# Reading a nanobody's interface with a NUDIX hydrolase

The starting design is a nanobody that lays its CDR3 loop across a NUDIX hydrolase from Actinomycetes, while CDR1 faces a cluster of the enzyme's acidic side chains.

Target: MGYVGSDLWELRQLVGHRLLALPGAQVIVLDSEGNALFQRRVDTGLWEIPAGSCEPGSSFAQTAVIELIEETGLSVDERDLEPFACLSAAEHHILEYPNGDRVHAFAMCFVVHTWTGSLRAEADEVVEFRWAPLIAPPSPTHGPTLEVLRLFDAYAASGRFQAG

Starting nanobody: QVQLVESGGGLVQAGGSLRLSCAASGFTAKIKRMWWYRQAPGKEREWVAAILASSGTSWYADSVKGRFTISRDNAKNTVYLQMNSLKPEDTAVYYCNVKTKVYSGIYDSYWGQGTQVTVSA

Here is the predicted structure of the unmutated complex.
């Protein structure tokens, strides 16, 4: 639930805890050794990849750039983002919050191999970072992140965009 | 109590400049993004410019690129919009919007009451 007087708070007063559809973006940052960047969330204690919801005025790619720099301090060029999947299936991407609110997230998933800047945890969001192989993500792992990793494996094997 | 107070609007002739300010107060959650929108009479509200509080990275709508500059002062929780080379088409109510992260990748936004900008031919 948002703060009193926010857009989200006002919407929830009208619709209660009904399921809302929300667009977002997620990013695999992949180094030359094949290790991906994972972050452990302050709020859940779970490991995931950088991600966040889209806002009016931003595209999926812009959202990915914004979330990456905000959460990790790493800057990327939109042109270096490679879309590989959309994670949308309700069985994999329904998010529930402690107050009972639910969203069905529709996330465009990108991989990027080139960035600038140095890792900097946003202290109220990220506890720590870890570089780890995609086949051995840090535990405990956010469930939707595991599905994104499976979609990436399928993309890497086929060269085809994955609709998950 | 959360407040967003816009100021700096007014009447200006084409080719002129105005500087808008939006002061944010009463937030307990960290402000992550600060945006400007505008709405001309009879039109949908449209995005103008955005800035990240953390890095200062900024973006602009095509219609204002090169003429408008967004900036922020994190110590004052204030966002600015410097508007140069104003055109009659820029006439609108300008709204400040700030975004906080509510939960796990979810943002919420807050709107100011708006400030009128009128650009005469």
């Amino acid at each position: 639930m948002g703060y009193v007087g926010s857009d989200l708070w006002e919407l929830r007063q009208l619709v209660g805890h009904r399921l809302l559809a929300l667009p977002g973006a997620q990013v695999i940052v992949l180094d030359s050794e094949g290790n991906a960047l994972f972050q452990r969330r302050v709020d859940t204690g779970l490991w995931e990849i950088p991600a966040g919801s889209c806002e009016p005025g931003s595209s999926f790619a812009q959202t990915a750039v914004i979330e990456l720099i905000e959460e990790t301090g790493l800057s990327v060029d939109e042109r270096d983002l490679e879309p590989f999947a959309c994670l949308s299936a309700a069985e994999h991407h329904i998010l529930e919050y402690p107050n009972g609110d639910r969203v069905h997230a529709f996330a465009m998933c990108f991989v990027v191999h080139t960035w600038t800047g140095s890792l900097r945890a946003e202290a109220d969001e990220v506890v720590e970072f870890r570089w780890a192989p995609l086949i051995a993500p840090p535990s405990p792992t956010h469930g939707p992140t595991l599905e994104v990793l499976r979609l990436f494996d399928a993309y890497a094997a086929s060269g085809r965009f994955q609709a998950g | 109590q959360v407040q967003l107070v816009e100021s700096g609007g007014g009447l200006v002739q084409a080719g002129g400049s105005l500087r808008l300010s939006c002061a944010a107060s009463g937030f307990t959650a960290k402000i992550k993004r600060m945006w400007w929108y505008r709405q001309a009479p009879g039109k949908e509200r449209e995005w103008v410019a955005a800035i990240l509080a953390s890095s200062g990275t900024s973006w602009y709508a095509d219609s204002v690129k090169g003429r408008f500059t967004i900036s922020r002062d994190n110590a004052k929780n204030t966002v600015y919009l410097q508007m140069n080379s104003l055109k009659p088409e820029d006439t609108a109510v300008y709204y400040c919007n700030v975004k906080t992260k509510v939960y796990s990748g979810i943002y919420d936004s807050y709107w100011g009451q708006g400030t009128q900008v009128t650009v005469s031919a």

Residues are numbered sequentially along each chain, with no antibody scheme. In CDR1, Lys30, Lys32 and Arg33 form salt bridges with the acidic cluster. In CDR3, Tyr103 and Ile106 lie against target Tyr97, Gly105 pairs its backbone with target Ser53, and residues 108 to 111 follow the target's N-terminal segment.

Each mutant is built on and compared with the template, the best design so far. All structures and outcomes here are computed predictions, with no experiment to confirm them.

## CDR3 around target Ser53 and Glu55

Y107F is predicted to boost binding. The nanobody's tyrosine rests on target Glu67, with hydrogen bonds to Glu70 and, through its backbone, Ser53. Phenylalanine only grazes these residues, so the contacts offer no clear reason for the gain. This mutant becomes the template.

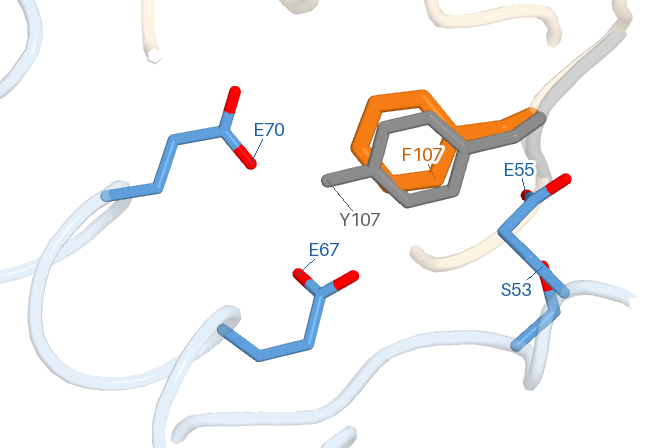
Y107F beside target Ser53, Glu55, Glu67 and Glu70, with the old side chain gray, the new one orange and target residues blue. Each close-up shows one of several predicted models, with close polar atoms joined by dashes; the description keeps to bonds found in a majority of the models.

The double mutant F107I/Y110K boosts predicted binding further, and both mutations carry forward. Ile107 restores the backbone hydrogen bond to target Ser53 and leans on Glu55. Lys110 gives up the ring's contact with target Ser6, but bonds to the Gly5 backbone and forms a salt bridge with Glu10. Either mutation could account for the gain.

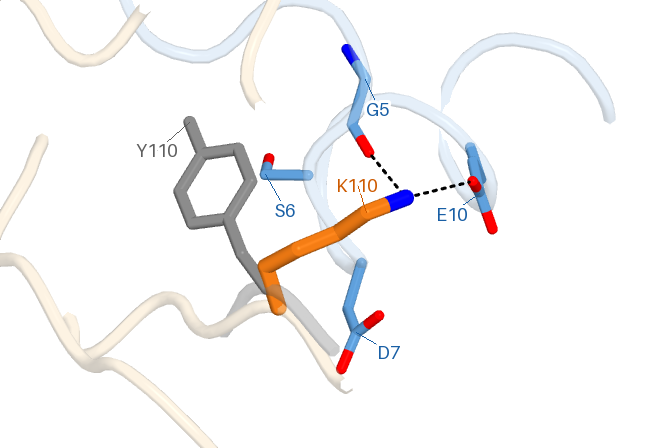
Y110K with target Gly5, Ser6, Asp7 and Glu10.

K99R is predicted to diminish binding sharply, leaving the template unchanged. Lys99 lies against target Glu55 and pairs with its charge, whereas the arginine mutant cannot be placed reliably. Both side chains are positive, which suggests that size and shape matter here too.

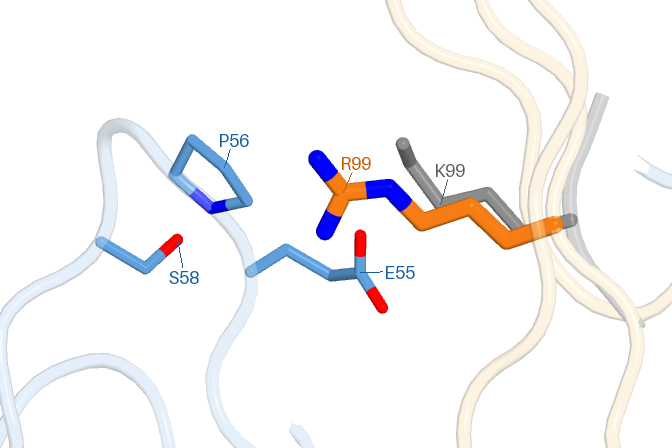
K99R near target Glu55, Pro56 and Ser58.

G105S brings a predicted boost in binding and joins the template. Serine keeps glycine's backbone pairing with target Ser53, and the neighbouring nanobody Ser104 gains hydrogen bonds to target Arg41. Being less flexible than glycine, serine may steady the loop in a shape that helps its neighbour.

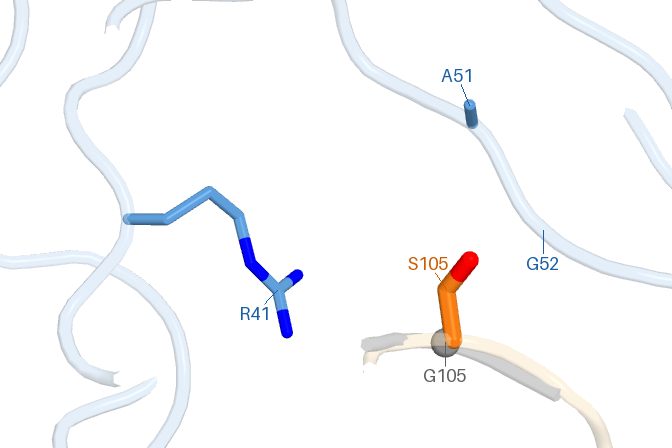
G105S with target Arg41, Ala51 and Gly52.

## The acidic helix and CDR3's polar contacts

Together, R33S/L52I greatly diminish predicted binding and are dropped. Arg33 forms salt bridges with target Glu55, Glu67 and Glu70, while serine offers only a hydrogen bond to Glu70. At nanobody position 52, isoleucine keeps leucine's contact with target Glu70 but loses Ile69, and the whole nanobody shifts. Lost charge is a plausible cause, though the pair does not isolate it.

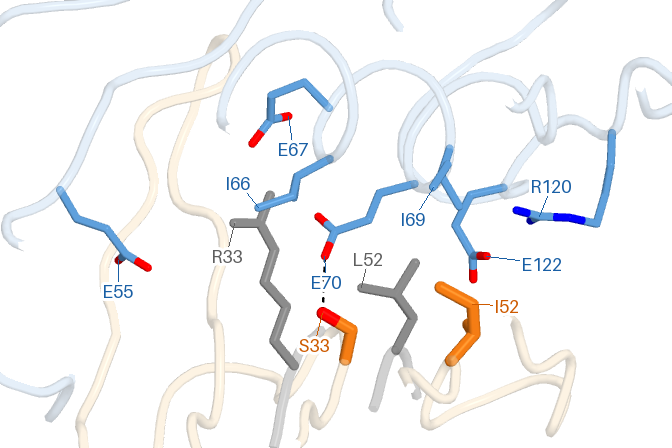
R33S/L52I among target residues including Glu55, Glu67, Ile69 and Glu70.

S104V is also expected to diminish binding severely. Ser104 hydrogen-bonds to target Arg41 and Asp43, and with valine no dependable arrangement of the complex emerges. A branched hydrocarbon probably cannot stand in for a hydroxyl between these charged partners, so serine stays.

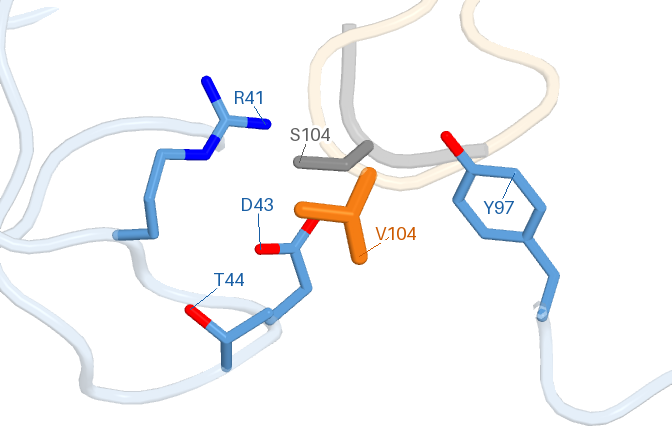
S104V beside target Arg41, Asp43, Thr44 and Tyr97.

With S109D, predicted binding diminishes steeply. Ser109 bonds to target Asp7 through both backbone and side chain, while the mutant's placement is uncertain. The new carboxylate would likely repel that aspartate, and the template keeps its serine.

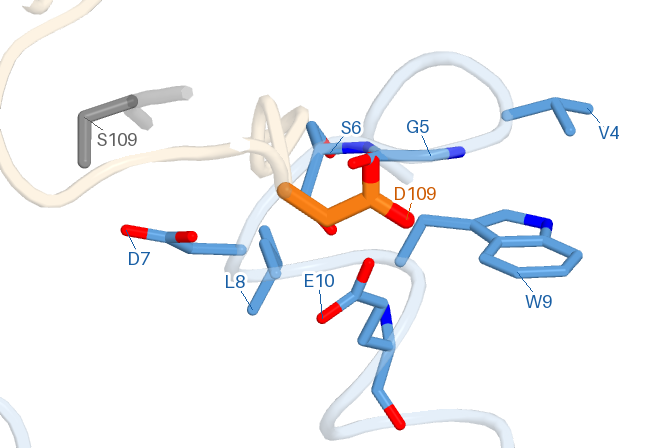
S109D laid onto the template's pose, along target residues Val4 to Glu10.

R33Q/T100I is predicted to diminish binding heavily, and neither mutation is kept. Gln33 hydrogen-bonds to target Glu67 and Glu70, but a neutral amide cannot reproduce arginine's salt bridges. Nanobody position 100 touches target Tyr3 with either side chain. Suspicion again falls on the missing charge, although Ile100 may contribute.

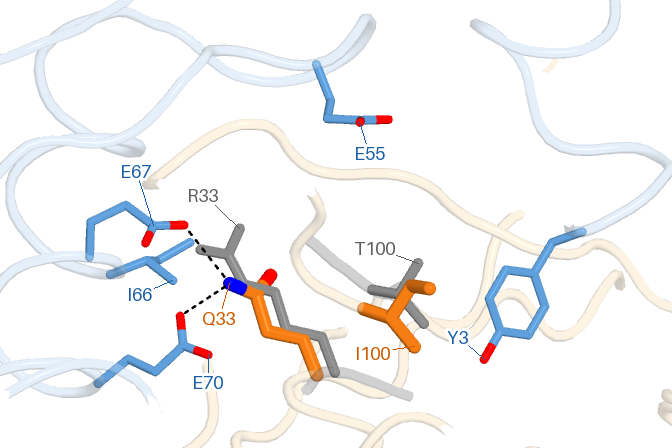
R33Q/T100I with target Tyr3, Glu55, Ile66, Glu67 and Glu70.

## The CDR3 tip and its neighbours

K30H/Y103H diminishes predicted binding, though less drastically, and is set aside. His30 still touches target Asp124 but loses lysine's salt bridge to Glu122. His103 retains target Tyr97 and Asp101, without tyrosine's reach to Met1, Leu8, Arg12 and Val103. Losses at either site could explain the decline.

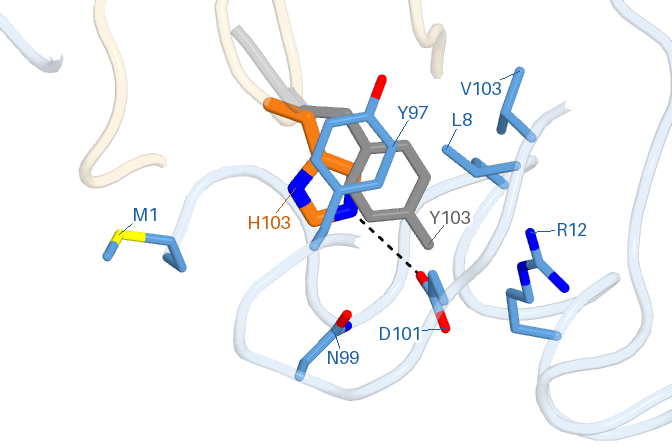
Y103H among target residues including Leu8, Arg12, Tyr97 and Asp101.

I107Y, which restores the starting residue, is predicted to diminish binding greatly. Tyrosine keeps the backbone bond to target Ser53 but trades contact with Glu55 for a hydrogen bond to Glu125. The nanobody shifts, and its Lys30 loses target Glu122 and Asp124. The smaller isoleucine seems to fit this space better and remains in place.

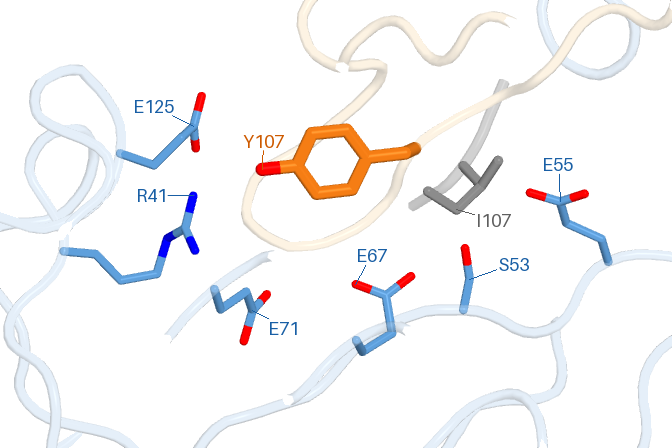
I107Y with target Arg41, Ser53, Glu55, Glu67, Glu71 and Glu125.

For Y103A/S109N, modelled binding is much diminished, so the template stands. Of Tyr103's broad network, alanine preserves only contact with target Tyr97. Asn109 bonds to target Glu55 in place of serine's partner Asp7, and the nanobody moves. Two anchors appear to be disturbed at once, so their shares of the loss are unknown.

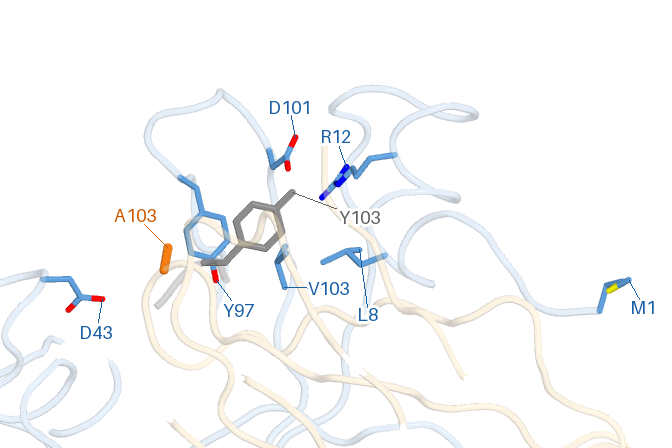
Y103A among target residues including Leu8, Tyr97, Asp101 and Val103.

I106Y/D108L is expected to diminish binding substantially and is discarded. Tyr106 leaves isoleucine's partners, target Leu22 and Ser53, for Leu8, Arg12, Tyr97 and Asp101, a patch that nanobody Tyr103 already uses. Leu108 touches target Trp9 but lacks aspartate's hydrogen bonds to Ser6 and the Leu8 backbone. The new contacts apparently do not repay those surrendered.

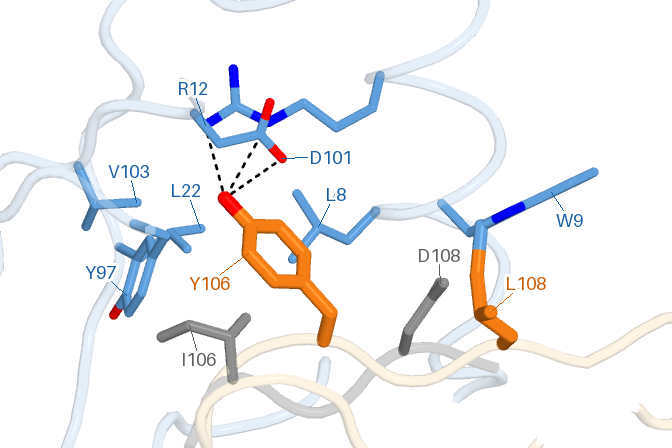
I106Y/D108L with target residues including Leu8, Trp9, Leu22 and Tyr97.

## CDR2 and CDR1 at the acidic helix

L52D strongly diminishes predicted binding and is not retained. Leu52 rests against target Ile69 and Glu70, whereas the mutant finds no convincing position on the target. Aspartate probably both removes hydrophobic contact and brings a negative charge too near the glutamate.

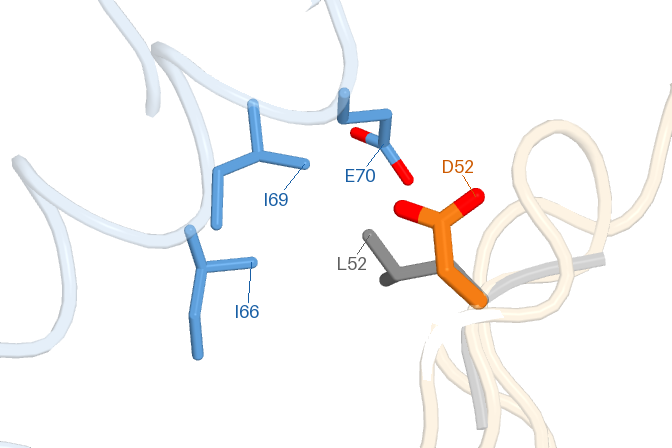
L52D laid onto the template's pose, beside target Ile66, Ile69 and Glu70.

R33N alone is predicted to diminish binding drastically. Where arginine links target Glu55, Glu67 and Glu70 and touches Ile66, asparagine leaves the complex too uncertain to interpret. This mutant isolates position 33 and, with the serine and glutamine mutants, suggests that it needs a long, positive side chain. Arg33 stays.

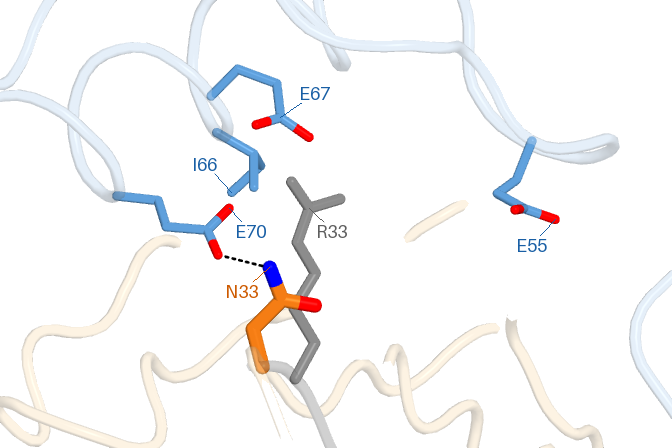
R33N facing target Glu55, Ile66, Glu67 and Glu70.

## The target's N-terminal segment

K110Y, another return to a starting residue, is predicted to boost binding and enters the template. Lys110 by now contacts only target Gly5. Tyrosine spreads across target Tyr3, Gly5 and Ser6 and bonds to the Tyr3 backbone. Nearby, nanobody Trp111 gains a hydrogen bond to target Asp7 as the Ser109 side chain loses its own. A broad ring seems to suit this stretch, hinting that Ile107 drove the earlier F107I/Y110K gain.

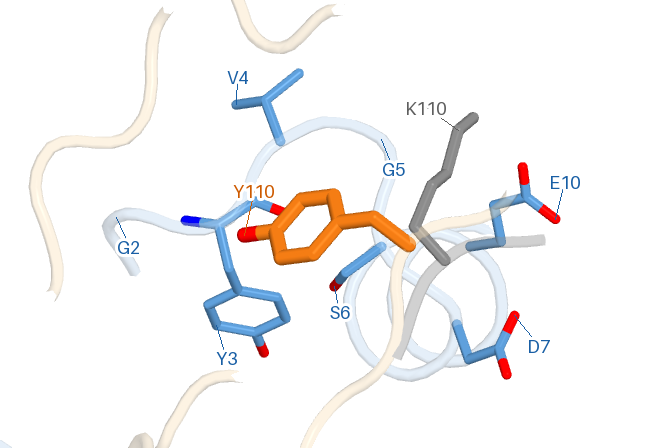
K110Y along target residues including Tyr3, Gly5, Ser6 and Asp7.

## The whole interface

The best design is this last template, which differs from the start by G105S/Y107I. Its interface is modelled with confidence, and its predicted binding is far stronger than the starting nanobody's.

Final nanobody: QVQLVESGGGLVQAGGSLRLSCAASGFTAKIKRMWWYRQAPGKEREWVAAILASSGTSWYADSVKGRFTISRDNAKNTVYLQMNSLKPEDTAVYYCNVKTKVYSSIIDSYWGQGTQVTVSA

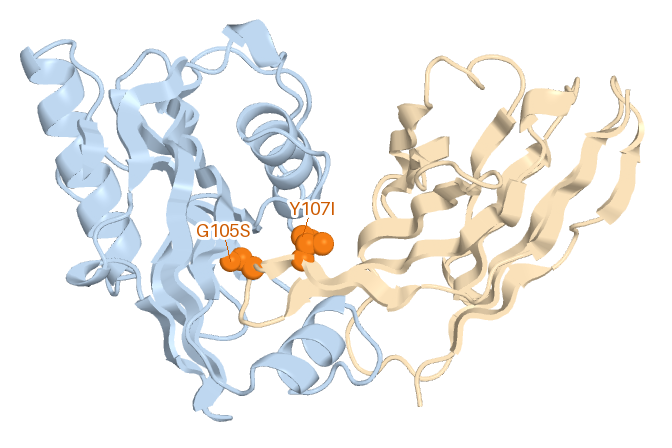
The final complex, with the target pale blue, the nanobody pale orange and the side chains that differ from the start as orange spheres.

The predictions favor a binder that meets this target's acidic surface with positive charge. Arg33 spans target Glu55, Glu67 and Glu70, and position 99 prefers lysine to arginine. Nanobody Lys30, Lys32 and Lys101 add salt bridges, though none is tested alone, and Leu52 supplies hydrophobic contact with the helix.

Along CDR3, they favor tyrosine at 103 and 110, serine at 104, 105 and 109, and isoleucine over an aromatic ring at 107. Ile106 and Asp108 also look worth keeping, although their evidence, like that for Tyr103, comes from double mutants. The changes to avoid are shorter, neutral residues at 33, a hydrophobic replacement for Ser104, and new negative charges beside target Asp7 or Glu70.